Engineer: The target is large ribosomal subunit protein bL21 from Thermosipho africanus: MYAIVESGGKQFRVEPGKVFFTERVVGKGEGEEVKLDKVLMVKTDDGKVLVGKPYLENVEIKGTIVEHGRARKVIVGKFRPRKNYRRIKGHRQWYTAIKVEEIQVK

The starting design is a 75-residue minibinder: HHDEYMKITVLIFFKVEGKKYVLVVEFEDRLPGVEEKLRRFKRELEGKKLSELKEVFRKIEEEGFKVLEFFEIPQ

The two are predicted to dock like this:
């Protein structure tokens, strides 16, 4: 079973008991519970796929914030004619790691 | 302490032979040129017969995406 959720303007695959990384969640600290209420899709254990229009309203997903951090991101620089290739210094992006506790289809 | 990248999921909606489909793909946030690639994939998917879609899926995977699901949307 897994779901596709929208968080921070992006979509992520989430599975019960697993951690996923998303855009920074503001206003909640490590160890706090979060609800993922923008659910686009669920694939059930029997292989049935439920798709929202745009969101499924009969699905409840709970998670726990594991950490807030900054990830190292390596960005390949744009190629420019008549310039040597230069490695563009990677910049770090903020993230929030969330452990998915349960996905309930009501 | 692993360096983890966000894994982003996108639903590509497209029509083939008068029917609507969804291709669900996943990629790491570090992948360059995603918006351009996704627009191209949609065009390539819509330019094929249903029997030919697997070759487009293969090309999508070669460009750094993981194909998760493919299914028809009921009308």
């Amino acid at each position: 079973m897994y779901a596709i959720v929208e968080s921070g303007g992006k979509q992520f695959r989430v599975e019960p008991g697993k951690v996923f990384f998303t855009e920074r969640v503001v206003g909640k600290g490590e160890g706090e519970e979060v609800k993922l209420d923008k659910v686009l899709m669920v694939k059930t254990d029997d292989g049935k796929v439920l798709v929202g229009k745009p969101y499924l309203e009969n699905v409840e997903i709970k998670g726990t914030i594991v950490e807030h951090g900054r990830a190292r991101k390596v960005i390949v620089g744009k190629f420019r004619p008549r310039k040597n290739y230069r490695r563009i210094k990677g910049h770090r992006q903020w993230y929030t790691a969330i452990k998915v506790e349960e996905i309930q289809v009501k | 302490h692993h360096d983890e990248y966000m894994k982003i999921t996108v639903l590509i909606f497209f029509k083939v032979e008068g029917k609507k489909y969804v291709l669900v793909v996943e990629f790491e946030d570090r992948l360059p040129g995603v918006e351009e690639k996704l627009r191209r994939f949609k065009r390539e998917l819509e330019g094929k017969k249903l029997s030919e879609l697997k070759e487009v899926f293969r090309k999508i995977e070669e460009e750094g995406f993981k194909v998760l699901e493919f299914f028809e949307i009921p009308q």

How does it sit on the target?

Analyst: All structures and binding outcomes here are computed predictions, not laboratory measurements. The binder's first strand lies against a target strand, with binder Thr9 and target Gln11 hydrogen-bonded backbone to backbone. Binder Met6 rests on target Phe12, Phe21, Thr22 and Glu23, and binder Phe71 covers target Met41, Val49 and Val51. Binder Glu26, Asp29 and Glu69 form salt bridges with target Arg13, Lys10 and Lys43, respectively.

Engineer: What would you expect if T9Q were applied to the binder?

Analyst: Expect much weaker binding, so the starting design remains the parent sequence. Besides pairing with target Gln11, the threonine sits against target Ile4 and Phe12 and hydrogen-bonds to the backbone of Arg13. The candidate cannot be placed reliably, perhaps because glutamine, longer and without threonine's branch near the backbone, suits this strand pairing poorly.

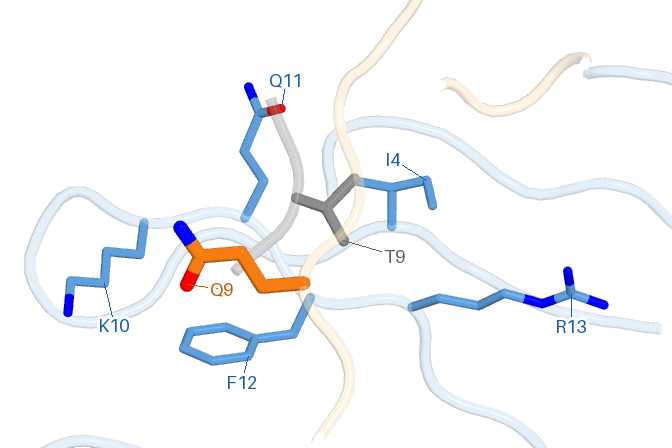
T9Q is shown with the old side chain gray, the new one orange, and target Ile4, Lys10, Gln11, Phe12 and Arg13 blue. Each close-up shows one of several predicted models, with close polar atoms joined by dashes; the text goes by what most predictions agree on, which may be fewer bonds.

Engineer: Would R30I disrupt binding?

Analyst: No, predicted binding looks undisturbed. Binder Arg30, in a loop, only grazes target Lys73, and isoleucine finds no lasting contact, so there seems little to lose. The edit is not kept.

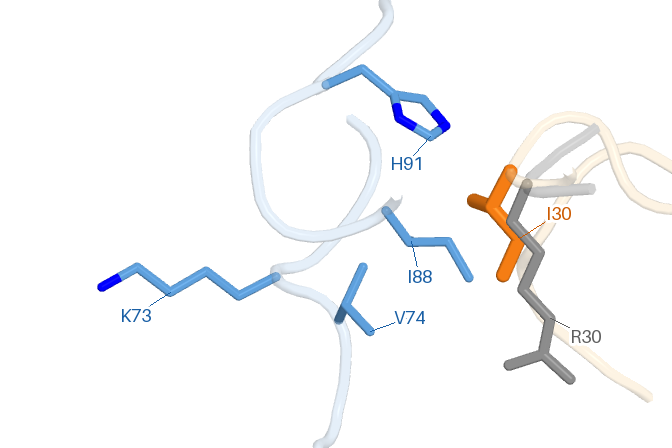
R30I is shown with target Lys73, Val74, Ile88 and His91.

Engineer: Is the Y5W candidate expected to keep, gain or lose binding?

Analyst: It is predicted to keep it. Binder Tyr5 brushes target Arg72 from a loop, while tryptophan lies across Arg72, Lys73 and Val74. Binder Thr9 also stops packing against target Gln11. The larger ring brings no net benefit, and tyrosine stays.

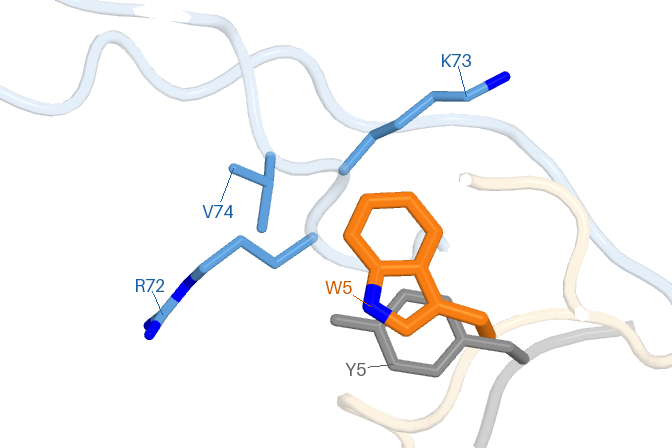
Y5W is shown with target Arg72, Lys73 and Val74.

Engineer: What should I expect from E26W?

Analyst: Expect weaker binding. Glu26, on the binder's second strand, pairs with the positive charge of target Arg13, and with tryptophan there is no dependable bound arrangement. Either the lost charge or the added bulk could be responsible. Glutamate stays.

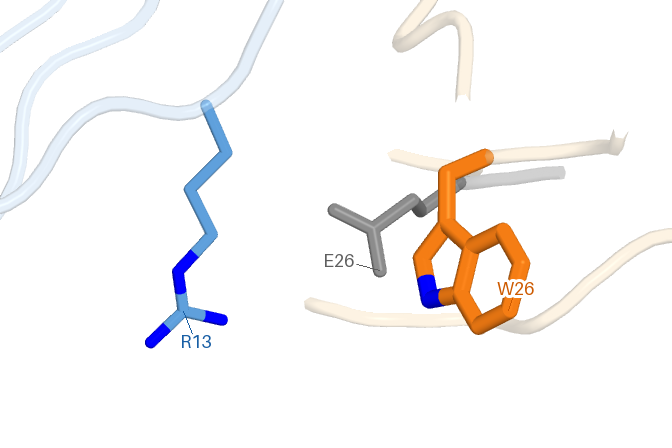
E26W is shown with target Arg13.

Engineer: Would F71L disrupt binding?

Analyst: Yes, binding is predicted to weaken, and the edit is dropped. Phe71, on the binder's third strand, covers the hydrophobic patch of target Met41, Val49 and Val51. The candidate's placement is uncertain, but the smaller leucine may cover too little of that patch in this parent sequence.

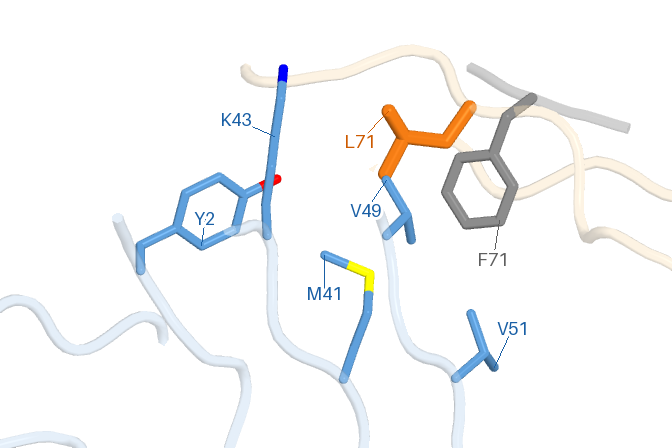
F71L is shown with target Tyr2, Met41, Lys43, Val49 and Val51.

Engineer: Does V10R keep, gain or lose binding?

Analyst: It is predicted to gain, and V10R enters the parent sequence. Valine and arginine both just skim target Gln11 from the first strand, so direct contact does not explain it. Elsewhere, binder Ile8 gains packing against target Phe12, binder Thr9 loses packing against target Gln11, and binder Lys66 is no longer near the like charge of target Arg13. A small resettling of the interface may be what helps.

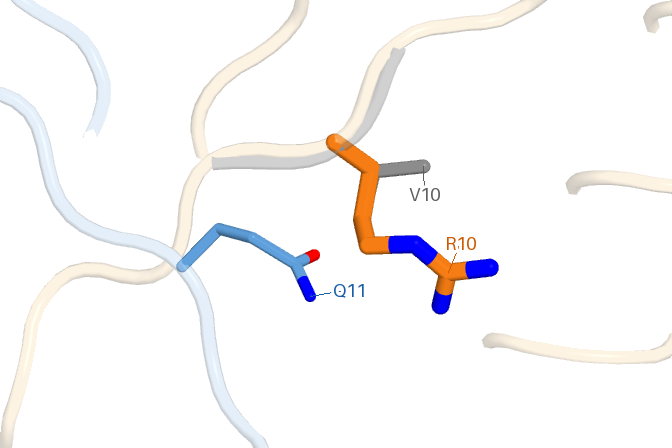
V10R is shown with target Gln11.

Engineer: What would you expect if D3Y were applied?

Analyst: Expect much stronger binding, and D3Y is carried forward. Binder Asp3, in the N-terminal loop, has no stable partner, whereas tyrosine settles against target Phe21, Ala71 and Tyr95. This largely nonpolar patch plausibly suits a neutral ring better than a carboxylate, which is costly to withdraw from water.

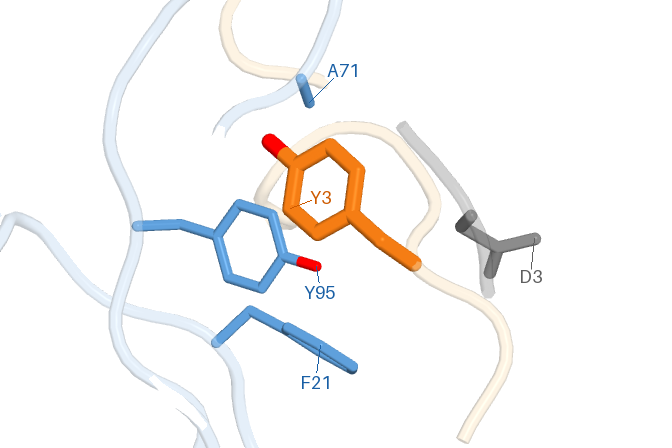
D3Y is shown with target Phe21, Ala71 and Tyr95.

Engineer: Would T9N disrupt binding?

Analyst: Yes, predicted binding falls sharply, so threonine stays. Asparagine preserves the backbone pairing with target Gln11 and lies against target Ile4, Phe12 and Arg13, but loses the hydrogen bond to the Arg13 backbone. It also lacks threonine's beta branch, which favors strand geometry. This candidate alone cannot separate those explanations.

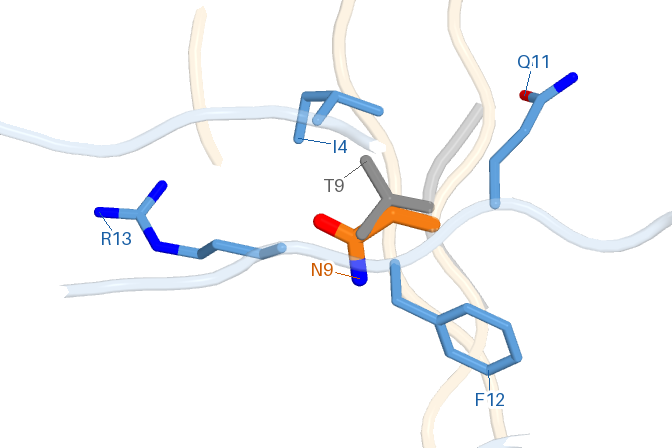
T9N is shown with target Ile4, Gln11, Phe12 and Arg13.

Engineer: Is E69D likely to keep, gain or lose binding?

Analyst: A gain is predicted, and E69D joins the parent sequence. On the binder's third strand, glutamate hydrogen-bonds to target Tyr2, forms a salt bridge with target Lys43 and leans on both. Aspartate keeps the polar links with less packing. The shorter chain may give up less freedom to hold them, though the contacts do not establish that.

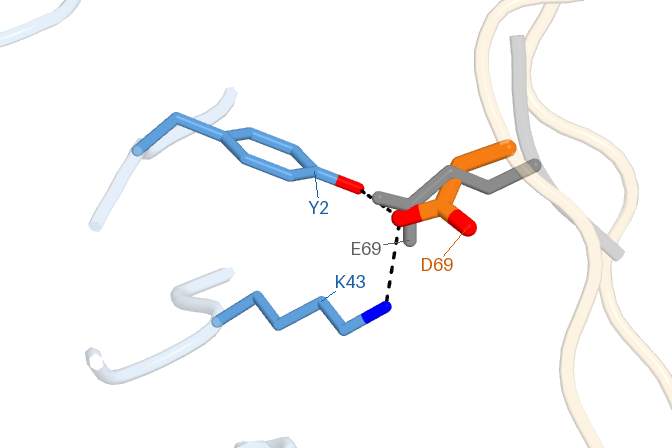
E69D is shown with target Tyr2 and Lys43.

Engineer: What would you expect from H1W/M6G/V24F?

Analyst: Expect far weaker binding, and none of these is kept. In the parent sequence, loop residue His1 touches target Val19 and Val66, and binder Met6 rests on target Phe12, Thr22 and Glu23. Binder Val24, on the second strand, scarcely reaches target Tyr2 and Ile4. The candidate has no trustworthy placement. Glycine removes a packing side chain and the new rings may crowd their surroundings, but no single edit can be blamed.

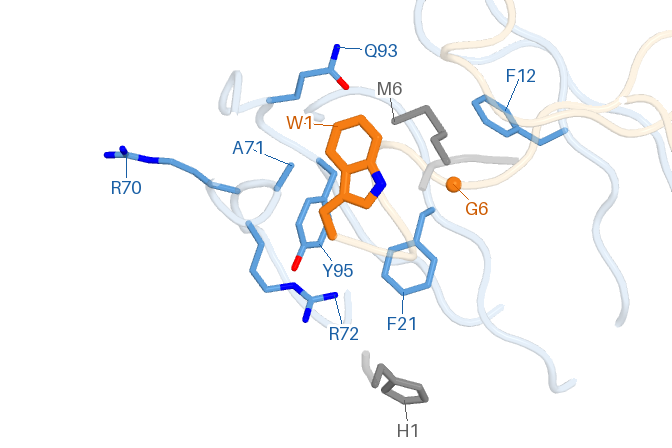
M6G and H1W are laid onto the parent sequence's pose, with target Phe12, Phe21, Arg70, Ala71, Arg72, Gln93 and Tyr95.

Engineer: Would Y3N disrupt binding?

Analyst: No, modelled binding is about the same, and tyrosine stays. Asparagine only grazes target Phe21, giving up the ring's packing against Phe21, Ala71 and Tyr95. That suggests the large gain from D3Y may owe more to removing aspartate than to adding a ring.

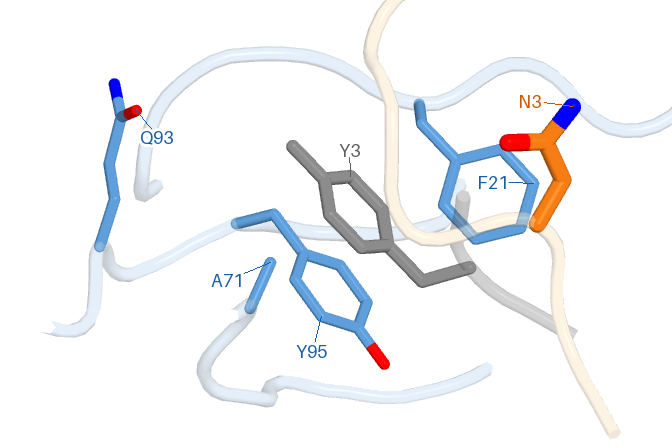
Y3N is shown with target Phe21, Ala71, Gln93 and Tyr95.

Engineer: Should T9V keep, gain or lose binding?

Analyst: It is expected to keep it, and the parent sequence is unchanged. Valine retains the backbone pairing with target Gln11 and the packing against Ile4, Phe12 and Arg13. Like asparagine, it loses the hydrogen bond to the target's Arg13 backbone, so that bond seems dispensable. The likelier requirement is the compact, beta-branched shape that threonine and valine share and that asparagine and glutamine lack.

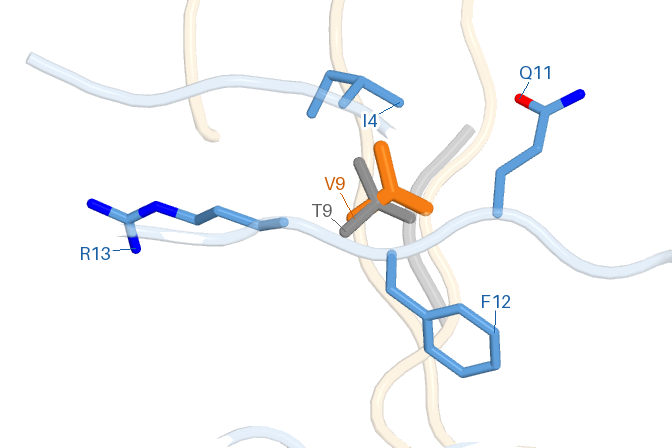
T9V is shown with target Ile4, Gln11, Phe12 and Arg13.

Engineer: What would you expect if Y3F/Y5A/L68Y were applied?

Analyst: Expect stronger binding, and all three are carried forward. Binder Phe3 meets target Phe21, Ala71 and Tyr95 as tyrosine does, and binder position 5 has no persistent contact before or after. On the third strand, binder Leu68 hardly reaches target Arg13, while tyrosine hydrogen-bonds to it and lies against both it and target Tyr2. Binder Glu26 also regains its salt bridge with that arginine, and binder Arg30 meets target Val74. L68Y makes the most visible change, but its share of the gain is not isolated.

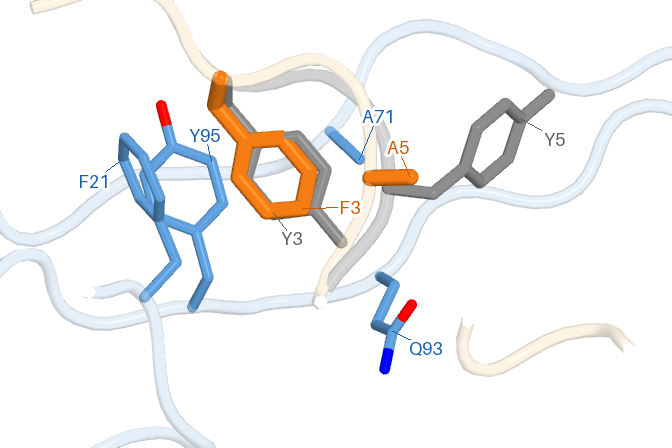
Y3F and Y5A are shown with target Phe21, Ala71, Gln93 and Tyr95.

Engineer: Would M6L disrupt binding?

Analyst: No, computed binding holds steady, and methionine stays. Leucine keeps this loop's contacts with target Phe12, Thr22 and Glu23 and adds Phe21, while binder Asp29 gains packing against target Lys10. A hydrophobic side chain of similar size appears to do the same job.

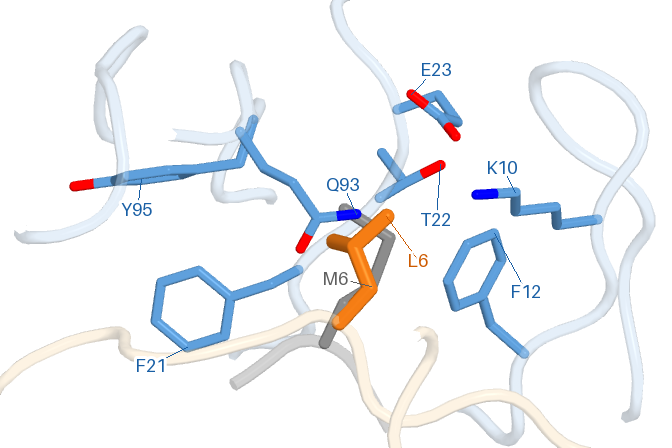
M6L is shown with target residues including Phe12, Phe21, Thr22 and Glu23.

Engineer: Is K7S expected to keep, gain or lose binding?

Analyst: The prediction is that it keeps it. Lysine and serine both make only glancing contact with target Gln11 and Phe12, so this first-strand side chain probably contributes little. The edit is not adopted.

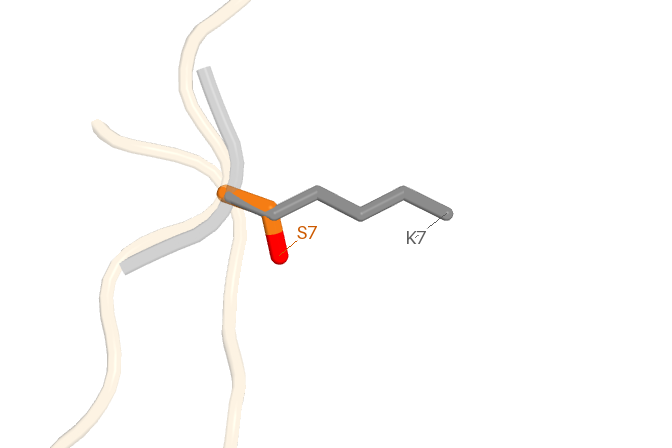
K7S is shown with no target residue close enough to be drawn.

Engineer: What should I expect from I8Y?

Analyst: Expect roughly unchanged binding, so isoleucine stays. From the first strand, both residues rest on target Lys10 and Phe12, and tyrosine adds hydrogen bonds to target Glu23 and Gln93. Binder Met6 also reaches that glutamine. However, binder Asp29 loses its salt bridge with target Lys10, and binder Arg30 leaves target Val74. The gains and losses may cancel.

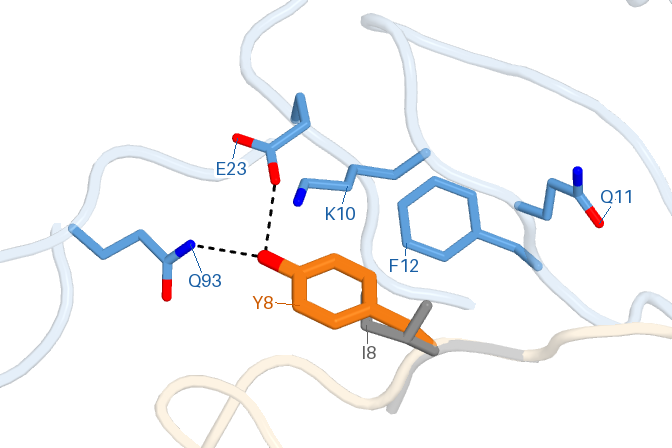
I8Y is shown with target Lys10, Gln11, Phe12, Glu23 and Gln93.

Engineer: Would H1Q/Y68L/F71L disrupt binding?

Analyst: No, predicted binding is about level, and the parent sequence stands. Binder Gln1 keeps target Val19 and trades Val66 for Phe21. Binder Leu68 gives up tyrosine's hold on target Tyr2 and Arg13, and the links from binder Glu26 to target Arg13 and binder Arg30 to target Val74 go too. Binder Leu71 touches target Met41, Lys43 and Val49 as phenylalanine does, and binder Ile73 picks up target Val51. F71L alone is unfavorable in the starting design, so its cost seems to depend on the surrounding sequence.

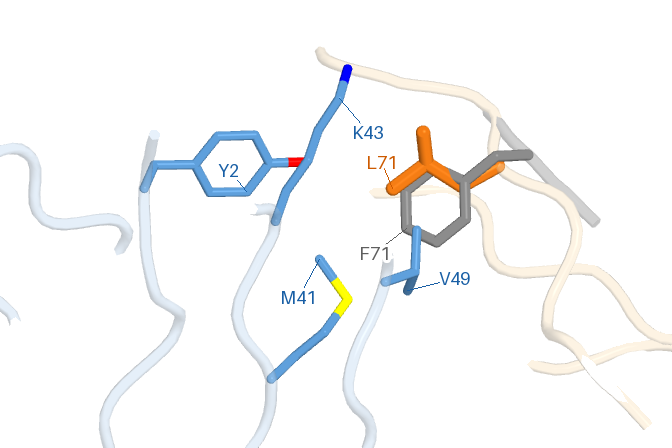
F71L is shown with target Tyr2, Met41, Lys43 and Val49.

Engineer: Does F3Y/R30N/Y68L keep, gain or lose binding?

Analyst: It is predicted to lose binding and is set aside. Binder Tyr3 occupies the same patch as phenylalanine, but binder Asn30 lets go of target Val74. Binder Leu68 still leans on target Arg13, without the hydrogen bond or the contact with target Tyr2, and binder Leu11 parts from target Ile4. Since Y68L is tolerated in the previous candidate, the decline may reflect several losses together.

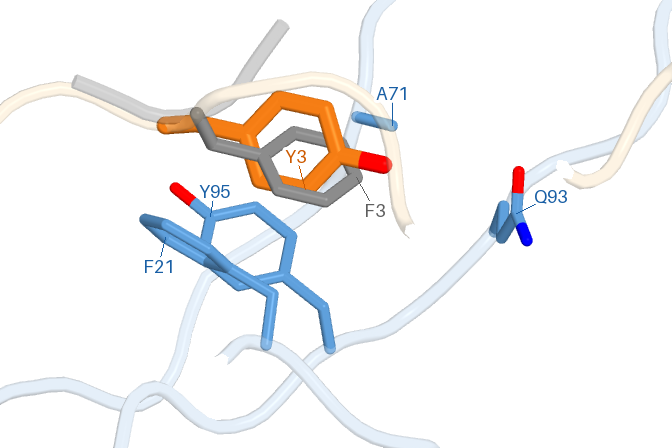
F3Y is shown with target Phe21, Ala71, Gln93 and Tyr95.

Engineer: Which design comes out best overall?

Analyst: The one carrying D3F/Y5A/V10R/L68Y/E69D, which is predicted to bind far better than the start, with a confidently modelled interface: HHFEAMKITRLIFFKVEGKKYVLVVEFEDRLPGVEEKLRRFKRELEGKKLSELKEVFRKIEEEGFKVYDFFEIPQ

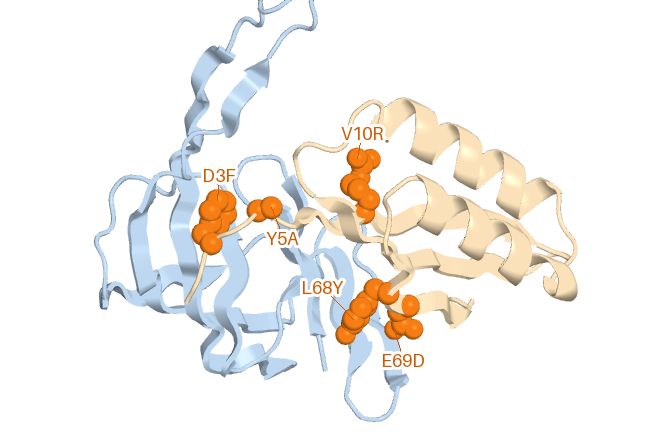
The final complex is shown with the target pale blue, the binder pale orange, and side chains that differ from the start as orange spheres.

Engineer: What does this target want from a binder?

Analyst: The predictions favor a strand paired with target Gln11, carrying a small beta-branched residue, threonine or valine, at binder position 9. Around it, binder Ile8 and a methionine or leucine at position 6 cover target Phe12, and binder Leu11 meets target Ile4 and Met41. At binder position 3, near target Phe21 and Tyr95, they favor a neutral residue. The best design has phenylalanine there, though asparagine is tolerated.

They also favor acids facing the target's positive charges, with binder Glu26 opposite target Arg13, and aspartate over glutamate at binder position 69, opposite target Lys43. Binder Tyr68 spans target Tyr2 and Arg13, although its benefit appears only alongside other edits. Phenylalanine is the safer choice at binder position 71, over target Met41 and Val49.

In the binder, the predictions argue against glutamine or asparagine at 9, aspartate at 3, tryptophan at 26, and the combinations H1W/M6G/V24F and F3Y/R30N/Y68L. Larger rings at binder positions 5 and 8 add contacts without improving predicted binding.